# Redesigning a Minibinder for a GIY-YIG Nuclease Family Protein

The target is a GIY-YIG nuclease family protein from Cetobacterium, possibly one domain of it. The binder is a 71-residue minibinder.

Target sequence: MRDVVELEFKGYRREMAKEKTPLDTSGVFCVYRAAYNSERNSVKLREIIYIGEGENVRDAIVNNEMLEVWKKHLKNGEELCYSYVAVEEGLRKRIEAALIYKHKPILNGNYKRDFPFETISVATKGKNALLMTTFRAETR

Starting binder sequence: MKEIFVERLPDEIIIDMFLERNPTEEDKKEVIEFAKEEGKELYGSGVEIKEFFTDKDGEEYFARLRVRKKR

Here is the predicted structure of the unmutated complex.
Amino acid sequence: MRDVVELEFKGYRREMAKEKTPLDTSGVFCVYRAAYNSERNSVKLREIIYIGEGENVRDAIVNNEMLEVWKKHLKNGEELCYSYVAVEEGLRKRIEAALIYKHKPILNGNYKRDFPFETISVATKGKNALLMTTFRAETR
Amino acid sequence: MKEIFVERLPDEIIIDMFLERNPTEEDKKEVIEFAKEEGKELYGSGVEIKEFFTDKDGEEYFARLRVRKKR
Repeated sequence: MRDVVELEFKGYRREMAKEKTPLDTSGVFCVYRAAYNSERNSVKLREIIYIGEGENVRDAIVNNEMLEVWKKHLKNGEELCYSYVAVEEGLRKRIEAALIYKHKPILNGNYKRDFPFETISVATKGKNALLMTTFRAETR
Repeated sequence: MKEIFVERLPDEIIIDMFLERNPTEEDKKEVIEFAKEEGKELYGSGVEIKEFFTDKDGEEYFARLRVRKKR
């Protein structure tokens, strides 16, 4: 059996619109630092700084204790921006860890140097800026 | 109101333009012009369209455009 988990990311949500995140069930989310241009109403997605999970993704994005830590990482004129994907509870922490292990966001503390879960192959699509489109996280 | 998200990669630029309604042909021209401007800024040249489609995700409409340096 080929154990590739496909993740179709949704979003993006600017910080000012994060409460409108429609995903209110189990999943994973990415936090970006982003540059907003008001003349063009455009957002440049600069870096994934944190990957998190929650039983309710909208709540995890809106009410995260790390908010002030994320804000400190912003450069002048930048704002936070989010993407998210539904992941069933049985896979949620494993998927979060796999994403952290392979992308090593600067603000994550765990799973950057180890992946203490069963080996998993992941494919990402959709609103997956700066994520690898395919990767394998091996138990370590 | 139109909102544009841009991902700049080493070899390409991916643009999502979000709308509150189905994209029109004028909207499609707008995102192409946006991509040309991004390419001029990043590469100093034109761009080649690699992927262009419109879609709806729930109540959100968008146009996705993927371009790379013209050569």

Every structure and outcome below is a structure prediction model's opinion of the interface; none was measured in a laboratory.

## The site

The modelled site centres on a target strand running from Asn41 to Leu45. The binder's first strand lies alongside it, with backbone hydrogen bonds from Ile4 and Val6 joining the two. On that same binder strand, Phe5 sits among target Tyr12, Arg14, Val43, Leu45 and Cys81, while Glu7 reaches target Ala129 and Leu130.

Much of the surrounding target surface is basic. Binder Glu3 pairs with target Arg14, and Glu37, Glu38 and Glu41, on the binder's first helix, face target Arg40 and Lys44. Farther along the binder, Asp57 meets target Lys10, Glu60 meets Arg13, and Arg64 hydrogen-bonds to the backbone of Gly126. Each candidate below is compared with the working design, which at first is the starting sequence.

## E7K

The first candidate replaced Glu7, on the binder's first strand, with lysine. The swap was strongly disfavored by the calculation, so the working design stayed as it was. Glu7 had rested against target Ala129 and Leu130, its side chain hydrogen-bonding to the backbone of Leu130. With Lys7, the model could no longer place the binder reliably. Reversing the charge probably removed a good partner for that backbone and added a positive charge to an already basic site.

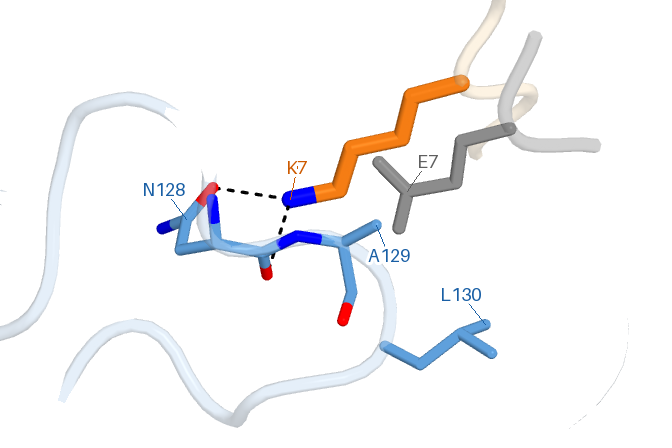
Close-up of E7K, with the old side chain in gray, the new one in orange, and target Asn128, Ala129 and Leu130 in blue. Throughout, dashed lines are the polar contacts of just the one model drawn; the description keeps to bonds found in a majority of the models.

## M1A/F5D

This candidate shortened Met1 to alanine and changed Phe5 to aspartate. Predicted binding was far weaker, and neither swap was kept. Met1 had made only marginal contact with target Asn41, whereas Phe5 filled the pocket formed by Tyr12, Arg14, Val43, Leu45 and Cys81. No dependable placement survived. A small, charged aspartate likely suits that largely nonpolar pocket poorly, although the pair does not isolate its effect.

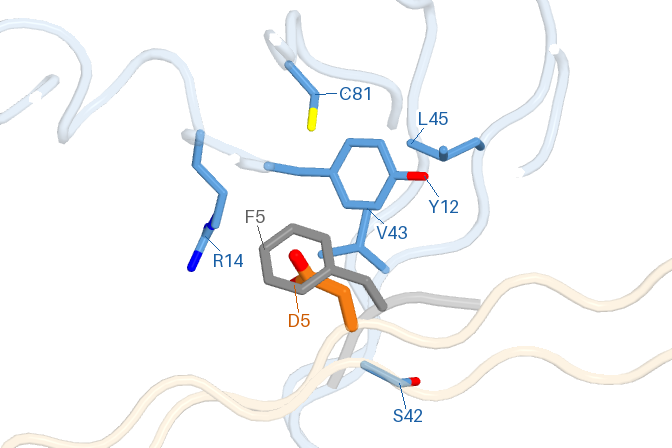
Close-up of F5D beside target Tyr12, Arg14, Ser42, Val43, Leu45 and Cys81.

## V6E/D16Q

Here Val6, in the first strand, became glutamate, and Asp16, in the second, became glutamine. The candidate was expected to be a much weaker binder, and the working design was unchanged. Val6 had lain against target Lys44 while its backbone bonded to Val43 and Leu45; Asp16 had touched Lys127. The model lost confidence in the whole arrangement. Asp16 gave up a negative charge near a lysine, which may have hurt, but the two swaps cannot be separated.

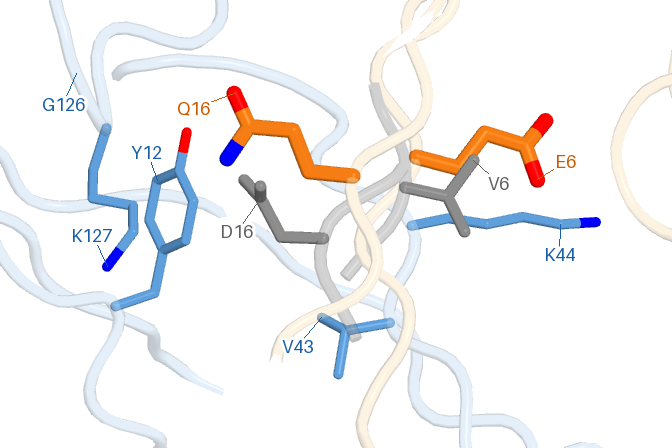
Close-up of V6E and D16Q with target Tyr12, Val43, Lys44, Gly126 and Lys127.

## E38R

Glu38, on the binder's first helix, was replaced by arginine. The swap was expected to hurt badly, and it was dropped. Glu38 had formed a salt bridge with target Arg40; Arg38 lay against that same residue with like charges close together. Nearby, binder Glu41 turned from target Lys44 to Arg40, and Glu7 lost its contact with Leu130. Repulsion between the two arginines is the likeliest reason.

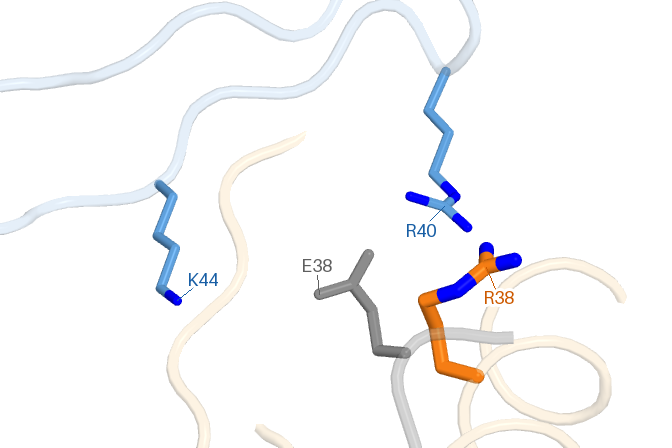
Close-up of E38R facing target Arg40 and Lys44.

## F5I

This candidate changed only Phe5, to isoleucine. The calculation disfavored it heavily, leaving the working design in place. Isoleucine is also hydrophobic, yet the model found no trustworthy placement for the binder. The pocket around target Tyr12, Arg14, Val43, Leu45 and Cys81 therefore seems to need more than a greasy side chain: the size and flat aromatic ring of phenylalanine probably matter.

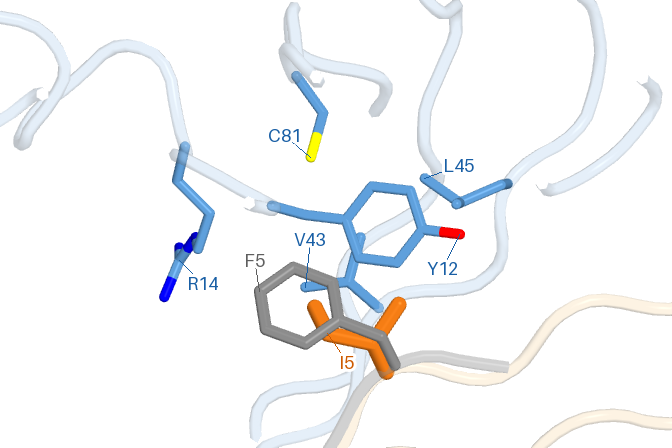
Close-up of F5I among target Tyr12, Arg14, Val43, Leu45 and Cys81.

## F62P/R64F

Two swaps in the binder's fourth strand came together: Phe62 to proline and Arg64 to phenylalanine. Modelled binding became much weaker, and neither was carried forward. Pro62 did settle against target Lys127, which Phe62 had only grazed. Phe64, however, made no lasting contact, so Arg64's side-chain hydrogen bond to the backbone of Gly126 was gone. That loss may explain part of the decline, though proline can also disturb a strand.

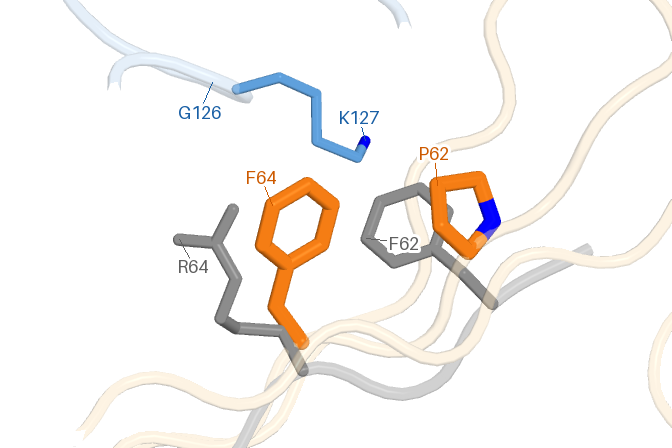
Close-up of F62P and R64F near target Gly126 and Lys127.

## E38Y

At Glu38 again, the replacement was tyrosine. Predicted binding was far weaker, and the glutamate stayed. Tyr38 leaned against target Lys44, but the salt bridge to Arg40 disappeared. An uncharged ring apparently could not make up for a negative charge beside these basic residues.

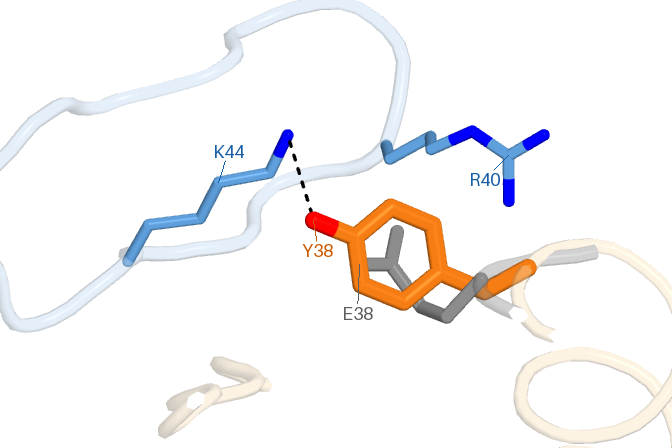
Close-up of E38Y with target Arg40 and Lys44.

## M1I/L9V

Met1 became isoleucine and Leu9 became valine, both in loops flanking the first strand. The candidate was expected to be a much weaker binder, so the working design did not change. Both positions kept the slight contacts they had before, with target Asn41 and Leu130 respectively. Elsewhere, Glu38 exchanged its salt bridge with Arg40 for one with Lys44, and Asp57 no longer lay against Lys10. These modest shifts do not account for so large a drop.

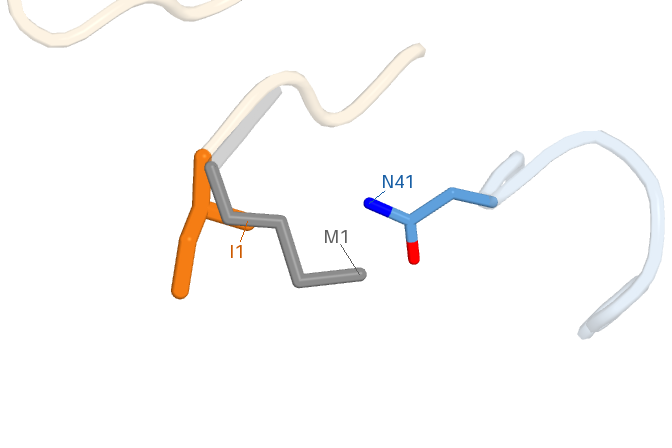
Close-up of M1I next to target Asn41.

## I4L

Ile4, in the middle of the strand pairing, was changed to leucine. This swap was favored by the calculation, and it was carried forward in the working design. Leu4 kept the backbone hydrogen bonds with target Asn41 and Val43 and the contact with Ser42. The listed gain was nearby: Glu38 now bridged to Lys44 as well as Arg40. Leucine's different shape may fit slightly better here, but the contacts do not show why.

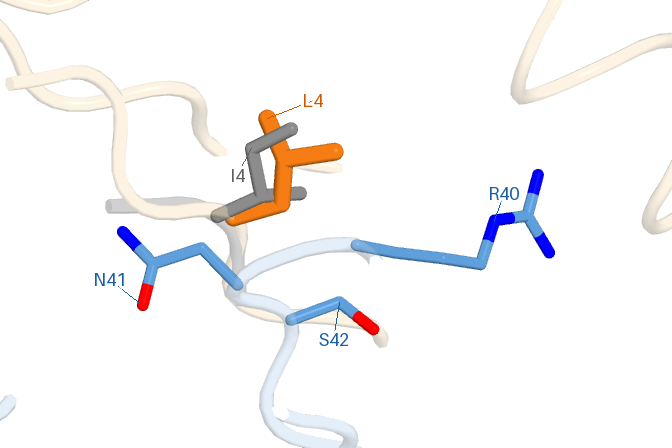
Close-up of I4L with target Arg40, Asn41 and Ser42.

## V6W/E38Q

This candidate, built on the design with Leu4, enlarged Val6 to tryptophan and changed Glu38 to glutamine. Modelled binding was much weaker, and both swaps were set aside. Trp6 preserved the backbone bonds to target Val43 and Leu45 and the contact with Lys44. Gln38 lost both salt bridges and found no stable partner, while Glu41 also lost its bridge to Lys44. The missing charge at position 38 is a plausible cause, but the tryptophan cannot be cleared of blame.

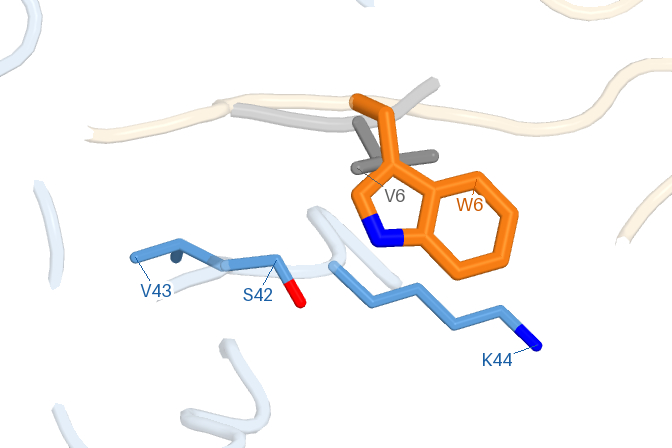
Close-up of V6W beside target Ser42, Val43 and Lys44.

## E38L

Leucine alone replaced Glu38 this time. It was expected to hurt severely, and the working design kept its glutamate. Leu38 held no steady contact with the target, the bridges to Arg40 and Lys44 vanished, and Glu41 lost its own bridge to Lys44. A nonpolar side chain offers these two basic residues no charge to pair with, which probably explains the result.

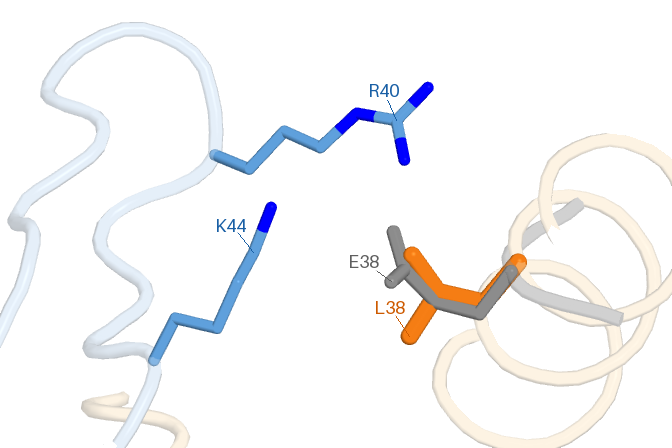
Close-up of E38L with target Arg40 and Lys44.

## L4N/V6D

Two neighbours on the same side of the first strand turned polar: Leu4 to asparagine and Val6 to aspartate. The pair was strongly disfavored by the calculation and was not adopted. Both residues had backbone hydrogen bonds to the target strand, with side chains against Ser42 and Lys44. The model no longer gave a reliable arrangement. Losing two hydrophobic side chains at once may have weakened the strand's seating, but the shares of each remain unknown.

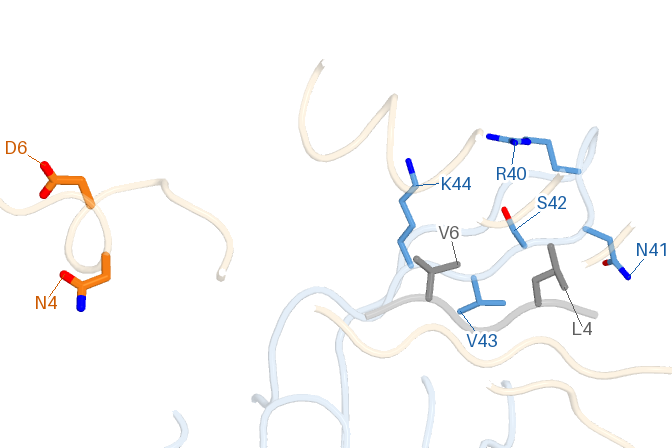
Close-up of L4N and V6D, laid onto the earlier design's pose, with target Arg40, Asn41, Ser42, Val43 and Lys44.

## E3Y/F62K

Glu3, at the start of the first strand, became tyrosine, and Phe62 became lysine. Predicted binding was weaker, and the working design was retained. Tyr3 replaced the salt bridge to target Arg14 with a hydrogen bond and also touched Tyr36. Lys62 only brushed Gly11. Meanwhile, Lys2 lost its backbone bond to Asn41 and Phe18 its contact with Lys127. Another positive charge near a basic surface may have contributed, but the combination leaves this open.

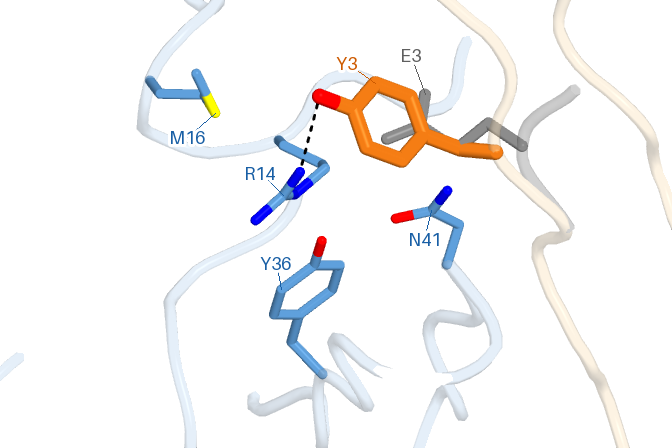
Close-up of E3Y near target Arg14, Met16, Tyr36 and Asn41.

## K2L/E7Y

Lys2 was changed to leucine and Glu7 to tyrosine. The candidate was expected to be a weaker binder, so neither swap was taken up. Leu2 kept the backbone bond to target Asn41, and Tyr7 still rested on Ala129 and Leu130. What Tyr7 lacked was the side-chain hydrogen bond to the backbone of Leu130. Around it, Glu3 lost its bridge to Arg14, and Phe5 its contacts with Arg14 and Cys81. The lost bond at position 7 may be part of the cause.

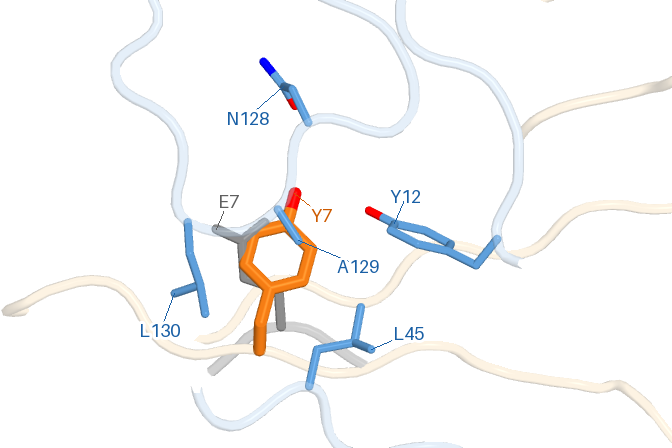
Close-up of E7Y with target Tyr12, Leu45, Asn128, Ala129 and Leu130.

## E3I/Y43W

Glu3 became isoleucine, and Tyr43, on the first helix, became tryptophan. The modelled interaction got stronger, and both swaps joined the working design. Ile3 gave up the salt bridge to target Arg14 and settled against Asn41 and Val43, while Phe5 gained contact with Leu45. Position 43 had no steady target contact before or after. A hydrophobic side chain may suit the spot beside Val43, though Trp43 could have helped indirectly.

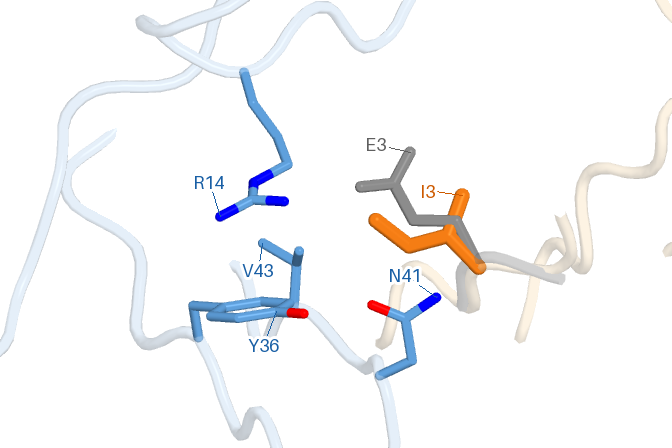
Close-up of E3I with target Arg14, Tyr36, Asn41 and Val43.

## F18I

Phe18, in the second strand, was replaced by isoleucine. Predicted binding was essentially unchanged, and the working design kept phenylalanine. Phe18 had lain on target Lys127; Ile18 made only light contact with Gly11, Tyr12 and Lys127. Asp57 picked up a salt bridge with Lys127, which might have offset the thinner contact.

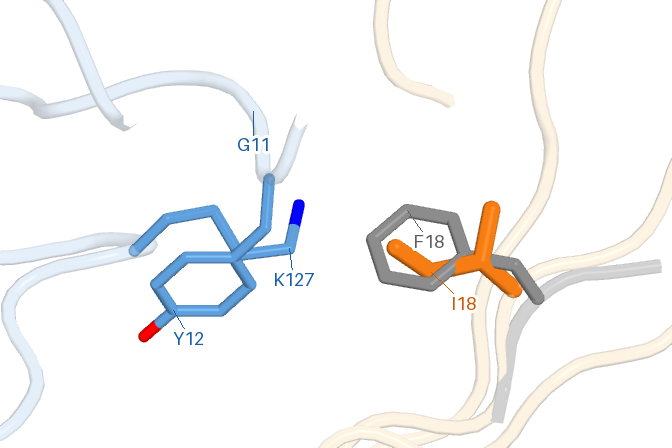
Close-up of F18I near target Gly11, Tyr12 and Lys127.

## E51N

Glu51, in the third strand, became asparagine. The calculation saw no meaningful difference, and the swap was not carried forward. Neither side chain had a steady target contact, which fits the neutral result.

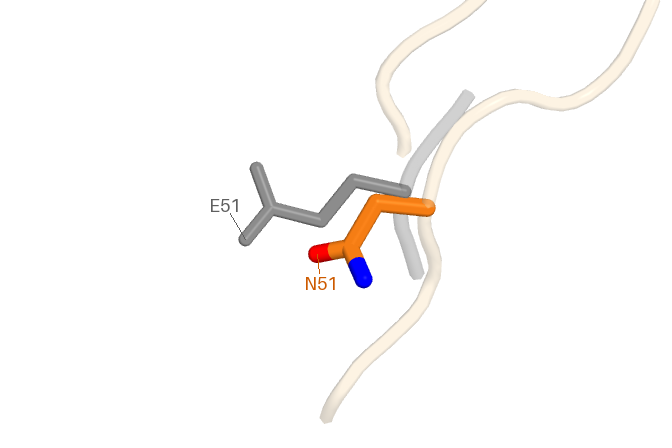
Close-up of E51N, where no target residue lies near enough to be drawn.

## E41R

Glu41, on the first helix, was changed to arginine. This was expected to hurt greatly, and the working design remained unchanged. Glu41 had paired with target Lys44; with Arg41, no dependable placement emerged. Putting a positive charge opposite a lysine likely replaced attraction with repulsion.

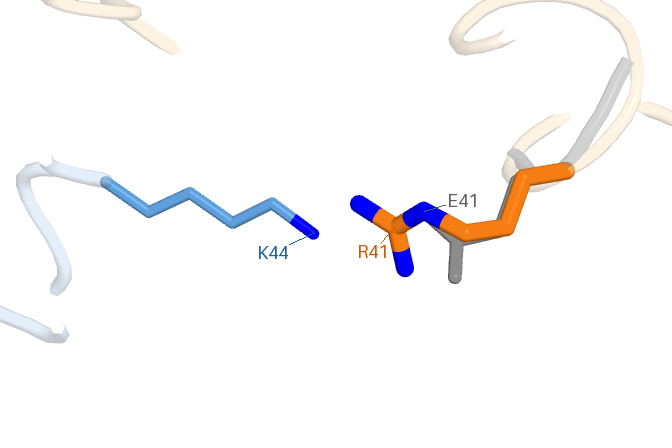
Close-up of E41R, laid onto the earlier design's pose, with target Lys44.

## The final design

The best design overall carries I4L, E3I and Y43W, and is predicted to bind far more strongly than the starting sequence.

Final binder sequence: MKILFVERLPDEIIIDMFLERNPTEEDKKEVIEFAKEEGKELWGSGVEIKEFFTDKDGEEYFARLRVRKKR

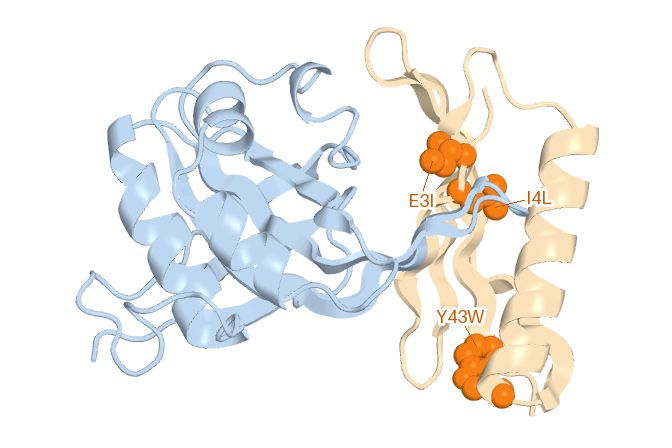
The whole final complex, with the target in pale blue, the binder in pale orange, and the side chains that differ from the start as orange spheres.

## What this target wants from a binder

The predictions favor a binder strand laid along target Asn41 to Leu45, with hydrophobic side chains at its core. Position 5 wants phenylalanine: isoleucine alone was far worse. Position 4 favors leucine over isoleucine. Valine is the best-supported choice at position 6, although its replacements always came with other swaps. Isoleucine at position 3 looks promising, with the same caution because Y43W accompanied it.

Position 7 favors glutamate, which can both touch Ala129 and Leu130 and hydrogen-bond to the latter's backbone. On the helix, positions 38 and 41 call for negative charge facing target Arg40 and Lys44. At 38, arginine, tyrosine and leucine each failed badly in the model on their own; at 41, arginine did too.

The main thing to avoid is added positive charge facing this basic surface, followed by trading away the helix's acids for neutral side chains. Position 18 tolerates isoleucine, and position 51 appears free to vary. Arg64's bond to Gly126 seems worth keeping, but its only test was combined with a proline swap. Small contact changes can also accompany large predicted losses, as with M1I/L9V, so a contact list alone is an incomplete guide.